# A minibinder against the sulfurtransferase TusE

A single tyrosine is the only aromatic residue in this site on TusE, a sulfurtransferase from an unclassified Bacteroidota. Aliphatic side chains lie beside it, surrounded by arginines and lysines. All structures and binding effects described here come from computational prediction, and none from experiment.

Target sequence: MPTIKIENRVFEVDDEGFLIRPEIWDKEVARLFAKYDGIEEMNDKHWAVINTIRRNFEEKGNAPKIRDLCKATGLRLREIYELFPLGPARGACRVAGLPKTDGCI

Starting binder, 68 residues: NRKKIRALRKFFKIVYRKIYKKNKKKAKDLKDYYEDVIEEMEESEDEEEIEEIFEELIDLMIFMLKNQ

The predicted pose of the binder on its target:
Amino acid sequence: MPTIKIENRVFEVDDEGFLIRPEIWDKEVARLFAKYDGIEEMNDKHWAVINTIRRNFEEKGNAPKIRDLCKATGLRLREIYELFPLGPARGACRVAGLPKTDGCI
Amino acid sequence: NRKKIRALRKFFKIVYRKIYKKNKKKAKDLKDYYEDVIEEMEESEDEEEIEEIFEELIDLMIFMLKNQ
């Protein structure tokens, strides 16, 4: 099973780095995954994006559509790419601890 | 609205090719987003919403060209 090591923790991930067990996610896991992507510190905008994605996943079982994410956070899509250089899907959703699913929006 | 969509398709083709040369995964992410946006524009009857979507996608594509 693929794993990644961040600081002193080891995480089970798929072949694209998505967390396999979303139930282990918490804010510290998010911080570690963000650091792995080169985001040294997450600010309030990072957390707004992450919290919106997590809420949608917990309520509906999938990631929000990118436009819905922008509307909910008040951020332009460009700003999301500035916050998460790997993009909303491979960056923000992965940091938010979502598993990779078909139709990750 | 057909004119805006045609302009987006032409611009997207240029942007996609340039990004694909450097990062195939990022280009595919942009393509997936672009296709969703085009579908939303084709389905929407709200001209203000269509204008917002158009401007946002143009701005993103320009940003990605400058910062790849």

The binder initially meets the target with helices 2 and 3. Its Tyr33, Leu60 and Phe63 cover the target's Ile66, Leu77, Arg78, Tyr81 and Glu82, while its acidic residues pair with the target's Arg67, Lys71, Arg76, Arg78 and Arg90. Every swap is in the binder, and each variant is compared with its parent, the best design up to that point.

## The charged rim and its nonpolar neighbours

The first variant combines Lys25Leu, Asp29Glu, Asp59Glu and Phe63Asp, and predicted binding is reduced. No reliable pose emerges, so the new contacts are unknown. Removing Lys25 should relieve repulsion from the target's Arg90, and both glutamates retain a negative charge. However, Phe63Asp replaces a ring lying against the target's Arg78 and Glu82 with a small acid that could repel Glu82. That is a plausible cause, though not an isolated one.

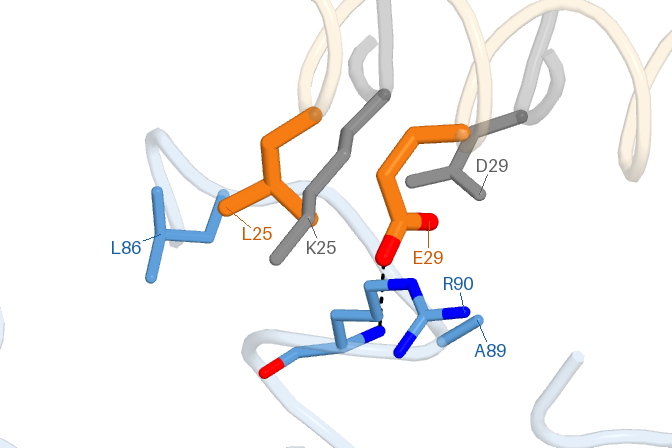
Asp29Glu and Lys25Leu near the target's Leu86, Ala89 and Arg90, with old side chains gray, new ones orange and target residues blue. These views use one predicted model apiece and draw its polar contacts as dashes; the text follows the consensus of the predictions, so the two can differ.

Glu49Ser alone leaves predicted binding essentially unchanged. The glutamate forms a salt bridge with the target's Lys71, whereas the serine makes no lasting contact. This ion pair appears dispensable, perhaps because water competes well for exposed charges. The parent stays.

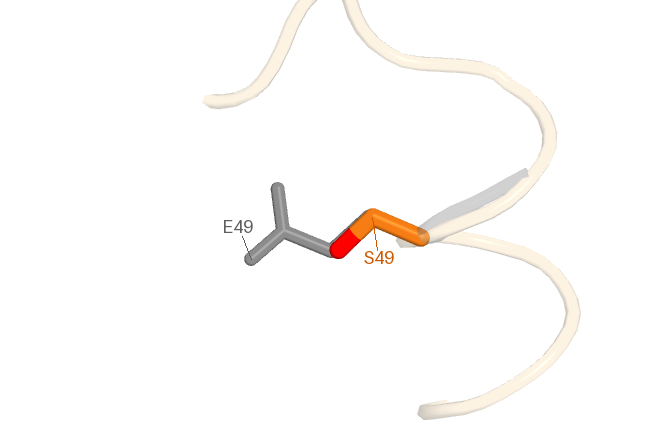
Glu49Ser, with the old binder laid onto the new pose and no target residue close enough to draw.

With Tyr33Lys, Glu55Lys and Asp59Leu, the modelled interaction gets weaker, and the binder cannot be placed with confidence. In the parent, Tyr33 covers the target's Ile66 and Leu77, Asp59 pairs with its Arg76 and Arg78, and Glu55 has no regular partner. The swaps sacrifice a ring and make the binder more positive opposite a basic surface, and either could account for the loss.

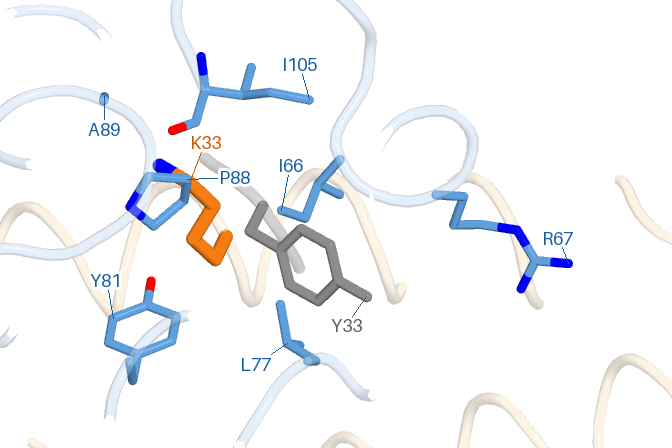
Tyr33Lys among target residues including Ile66, Arg67, Leu77 and Tyr81.

Glu55Asp, Glu56Leu, Asp59Phe and Phe63Tyr together are inferior by the score. The pose is again uncertain. Helix 3 gives up the acids that bridge to the target's Arg67, Arg76 and Arg78, and the ring at 63 gains a hydroxyl. Nonpolar replacements cannot balance those arginine charges, which may matter when two acids go at once.

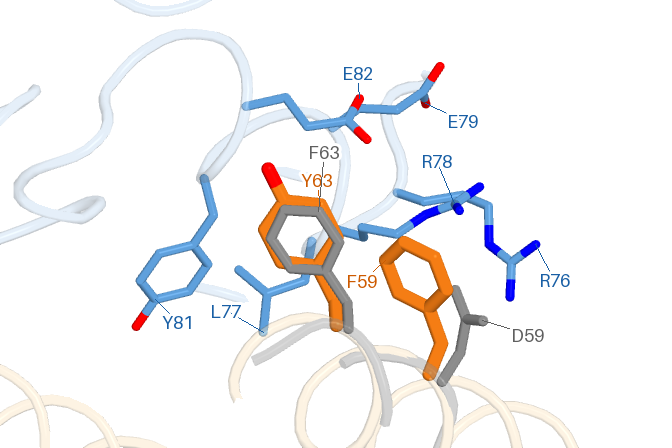
Phe63Tyr and Asp59Phe laid onto the parent's pose, near the target's Arg76, Arg78, Tyr81 and Glu82.

The predicted effect of Tyr33Phe, Glu40Gln, Glu49Ile and Asp59Asn is negative. No dependable complex is obtained. The ring at 33 survives, but three acids that pair with the target's Arg67, Lys71, Arg76 and Arg78 become neutral. Since Glu49 can be lost on its own, suspicion falls more on the other swaps or on the cumulative loss of charge.

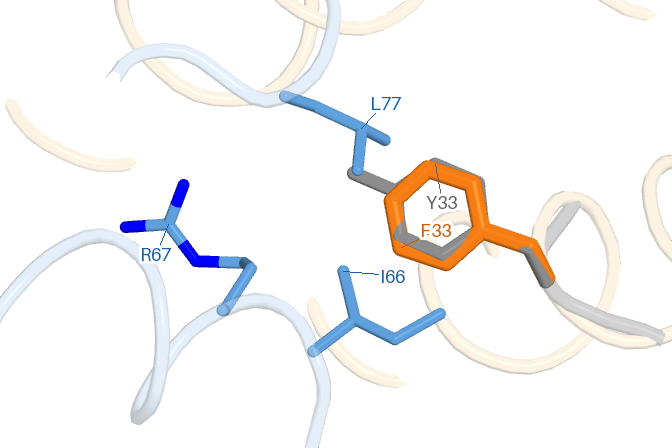
Tyr33Phe laid onto the parent's pose, beside the target's Ile66, Arg67 and Leu77.

A variant carrying Asp29Trp, Glu56Leu and Phe63Tyr is predicted to be harmful, and its placement is unresolved. It removes the acids that pair with the target's Arg90 and Arg67, and puts a bulky indole where a short side chain sat. Glu56Leu and Phe63Tyr have now appeared together in two losing variants, so their effects cannot be separated.

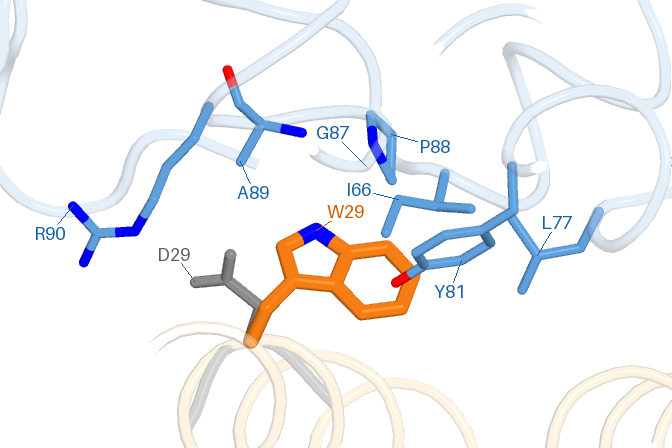
Asp29Trp laid onto the parent's pose, near the target's Ile66, Tyr81, Pro88 and Arg90.

For Lys26Glu, Glu49Arg, Glu55Arg and Asp59Tyr, predicted binding is about the same. The binder shifts, letting Glu26 pair with the target's Arg90 and Tyr59 rest against its Arg78 and Tyr81, while the binder's Phe63 reaches Leu86. On the other side, Arg49 approaches the like-charged target Arg67, which loses the binder's Ile53 and Glu56, and Tyr33 leaves the target's Leu77. Arg55 finds no partner. Gains and losses seem to cancel, so Asp59 is replaceable in this setting. The starting design remains the parent.

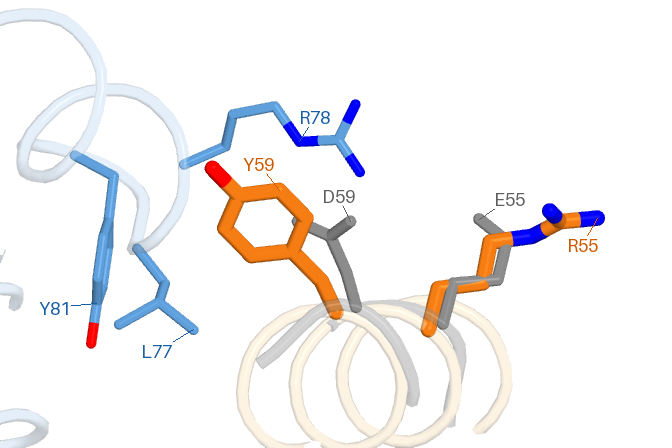
Asp59Tyr and Glu55Arg near the target's Leu77, Arg78 and Tyr81, with the old binder laid onto the new pose.

## Helix 3 opposite Arg78 and Tyr81

Glu40Arg, Glu49Pro and Phe63Ile reduce predicted binding and yield no trustworthy pose. Each has a possible cost. Arginine at 40 turns an attraction to the target's Arg67 into a likely repulsion, proline may disturb helix 3, and isoleucine lacks the flat face that Phe63 presents to the target's Arg78.

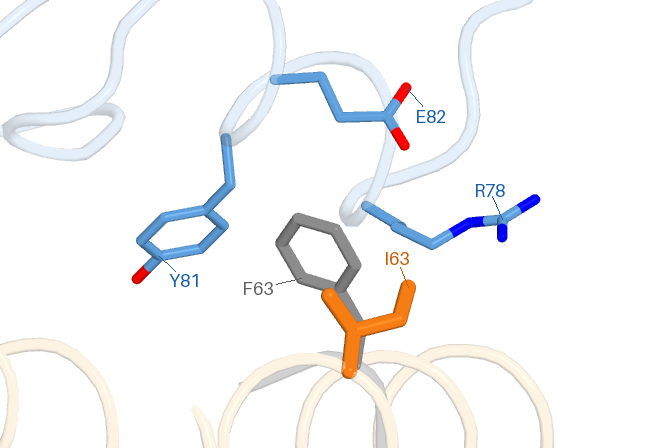
Phe63Ile laid onto the parent's pose, beside the target's Arg78, Tyr81 and Glu82.

Phe63Trp, made alone, is far superior by the score. The phenylalanine touches the target's Arg78 and Glu82, whereas the tryptophan lies against Arg78 and Tyr81. The binder's Leu60 also reaches Arg78, although its Ile53 and Glu56 lose contact with the target's Arg67. The larger indole probably spans the arginine and tyrosine better, offering an electron-rich face to the cation and a broad surface to the ring. This variant becomes the parent.

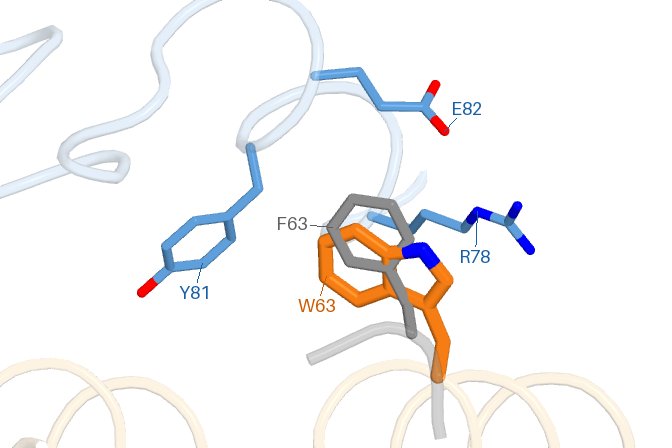
Phe63Trp with the target's Arg78, Tyr81 and Glu82.

Under Lys25His, Lys26Ile, Asp29Phe and Trp63Glu, the modelled interaction gets much weaker, with no credible pose. In the new parent, the binder's Lys26, Asp29 and Trp63 all meet the target's Tyr81. Asp29 hydrogen-bonds to it and also touches the target's Ile66 and Pro88, while Lys25 only grazes Glu16. Losing the indole is a likely contributor, but the variant alters several of the tyrosine's partners at once.

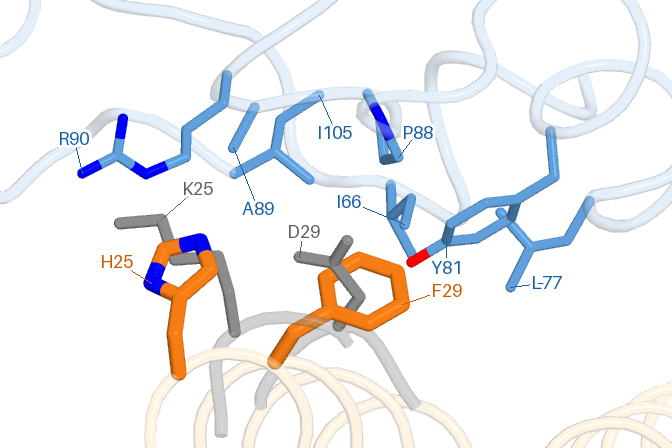
Asp29Phe and Lys25His near the target's Ile66, Tyr81, Pro88 and Arg90.

## Contacts around Arg67 and the helices behind them

The combination of Asp36Gln, Leu60Ala and Leu65Tyr improves predicted binding. Asp36 simply leans on the target's Arg67, but the longer Gln36 also reaches the target's Lys65 and hydrogen-bonds to the Arg67 backbone. Ala60 keeps the contact with the target's Leu77 and gives up Arg78, and the binder's residue 65 stays out of the interface. The binder's Val37 and Glu56 now engage Arg67, and its Glu40 moves its close packing from Arg67 to Lys71. The backbone hydrogen bond is an attractive explanation, although no variant tests it alone. All three swaps are carried forward.

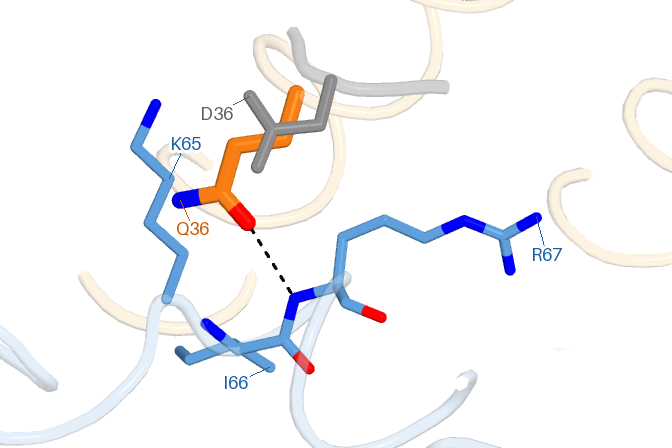
Asp36Gln beside the target's Lys65, Ile66 and Arg67.

Phe12His, in helix 1, has a strongly negative predicted effect. Neither side chain makes sustained contact with the target, so direct contacts do not explain it. Even so, the binder's Gln36 loses its hold on the target's Arg67 and Asp29 leaves Ile66, despite new contacts from Ile53 to Arg67 and Asp59 to Arg76. The phenylalanine may support the binder's own fold in a way the more polar histidine cannot.

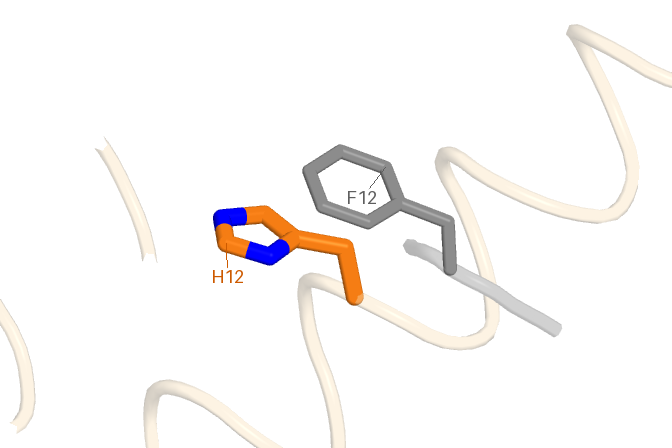
Phe12His, with no target residue close enough to draw.

Asp29Ser, Gln36Asn and Glu56Val are together far inferior by the score. The binder changes position. Ser29 bonds to the backbone of the target's Leu86 in place of the Tyr81 side chain, Asn36 touches Ile105 in place of Lys65 and Arg67, and Val56 meets Leu77 with no salt bridge to Arg67. A new pair between the binder's Asp32 and the target's Arg90 does not compensate. The shorter side chains may be unable to hold helix 2 in its earlier register.

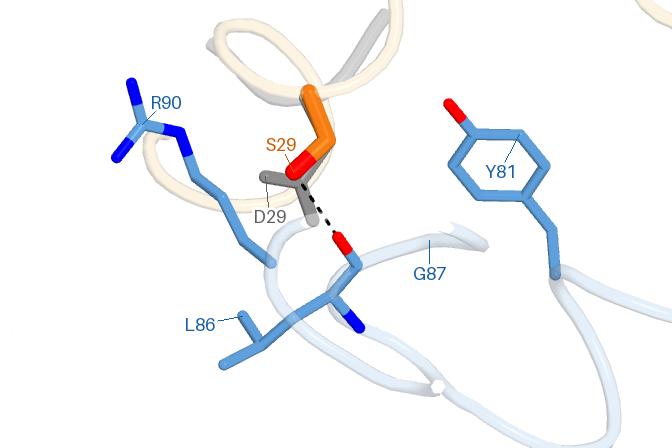
Asp29Ser near the target's Tyr81, Leu86 and Arg90, with the old binder laid onto the new pose.

## The Leu77 patch and the loop at Arg90

On its own, Met64Phe is predicted to be harmless, with no clear gain. Methionine touches the target's Tyr81, and phenylalanine adds Leu77. The binder's Asp29 and Asp59 pick up contacts with Tyr81 and Arg76, but Ala60, Val37 and Glu40 lose packing against the target's Leu77, Arg67 and Lys71, respectively. The ring seems mainly to redistribute contact, and the parent keeps Met64.

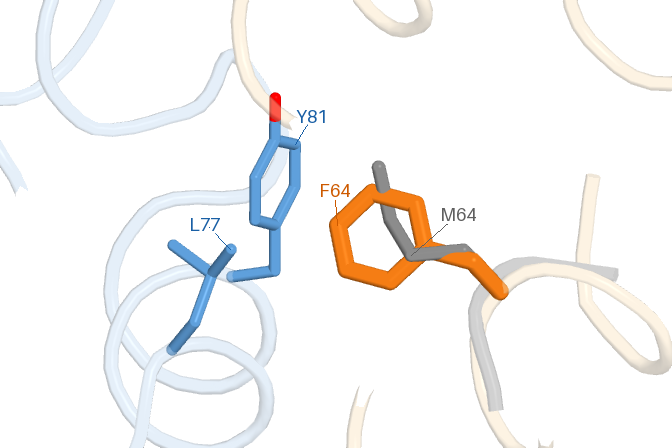
Met64Phe against the target's Leu77 and Tyr81.

Predicted binding drops sharply with Gln36Thr, Glu40Gln, Ile53Tyr and Ala60Met. No pose is secure enough to interpret. Threonine is probably too short for the backbone bond that Gln36 makes, and Gln40 cannot replace the salt bridges to the target's Arg67 and Lys71. The swaps also add bulk at 53, which barely reaches Arg67, and at 60, beside Leu77. Size at 60 is an uncertain culprit, since earlier parents accommodate leucine there.

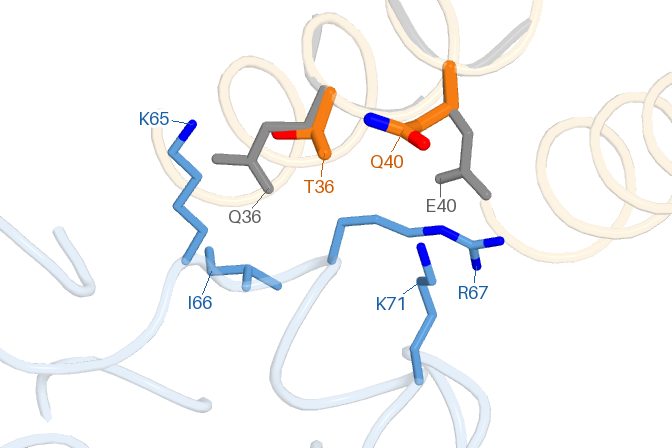
Gln36Thr and Glu40Gln laid onto the parent's pose, near the target's Lys65, Arg67 and Lys71.

Lys28Asn, Gln36Glu, Val37Ile and Met64Ile are predicted to be very harmful as a set. In a displaced pose, Asn28 lacks the lysine's hydrogen bond to the backbone of the target's Ile105 and only brushes Arg90. Glu36 moves from the target's Lys65 and Arg67 to Ile105, Ile37 loses Arg67, and Ile64 still meets Tyr81. Glutamate matches glutamine in length but cannot donate a hydrogen bond, which may matter here. New salt bridges from the binder's Glu49 and Asp59 do not rescue the variant.

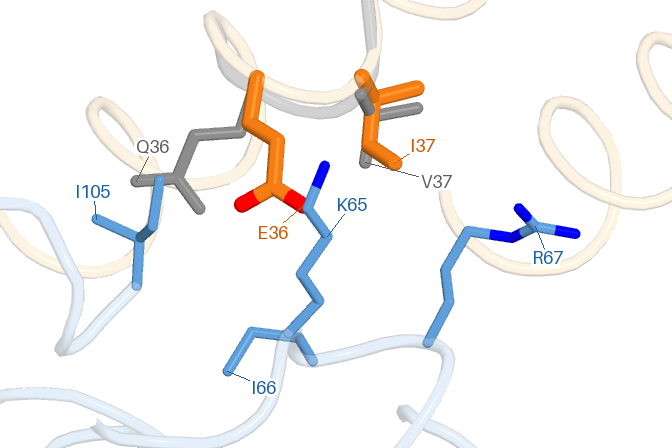
Gln36Glu and Val37Ile near the target's Lys65, Arg67 and Ile105, with the old binder laid onto the new pose.

With Phe11Met, Asn23Asp, Lys25Gln and Met64Phe, the modelled interaction gets stronger. The binder's loop residue 23, previously unengaged, now forms a salt bridge with the target's Arg90. Gln25 still lies against that arginine but no longer brings a positive charge to it, at the price of a salt bridge to the target's Glu16. Phe64 covers the target's Leu77 and Tyr81, the binder's Tyr33 gains Cys70, and Asp59 pairs with Arg76 and Arg78. Residue 11 remains away from the interface. Because Met64Phe alone is neutral, better charge matching at Arg90 is a reasonable, unproven explanation. All four swaps are retained.

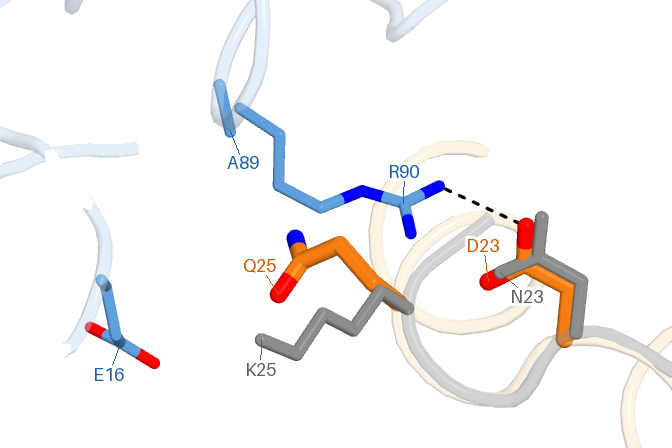
Lys25Gln and Asn23Asp near the target's Glu16, Ala89 and Arg90.

## What the target wants from a binder

That last variant is the best overall. It is far superior to the starting design by the score, and its interface is predicted with confidence.

Final binder: NRKKIRALRKMFKIVYRKIYKKDKQKAKDLKDYYEQVIEEMEESEDEEEIEEIFEELIDAMIWFYKNQ

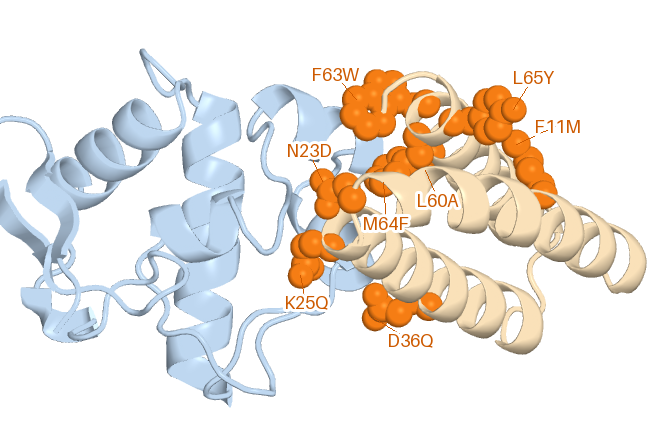
The final complex, with the target pale blue, the binder pale orange and side chains that differ from the start as orange spheres.

The predictions favor broad aromatic coverage at the centre of the site. Tryptophan at binder position 63, across the target's Arg78 and Tyr81, is the only large gain traced to a single swap. The binder's Tyr33 covers the target's Ile66, Arg67, Cys70 and Leu77. Alanine suffices at 60, and methionine or phenylalanine suits 64.

Along helix 2, the favored designs keep hydrogen bonds from Asp29 to the target's Tyr81, from Gln36 to the Arg67 backbone and from Lys28 to the Ile105 backbone. Around the rim, they set acids against the target's bases: Asp23 at Arg90 with neutral Gln25 nearby, Glu40 and Glu56 at Arg67, and Glu55 and Asp59 at Arg76, with Asp59 also reaching Arg78. Not every ion pair is needed, as Glu49 shows.

The predictions argue against histidine in place of the binder's Phe12, even though it lies outside the interface. They also disfavor small or acidic residues at 63, replacing Asp29 or Gln36, and most ways of removing several acids together, although these warnings rest on combined swaps.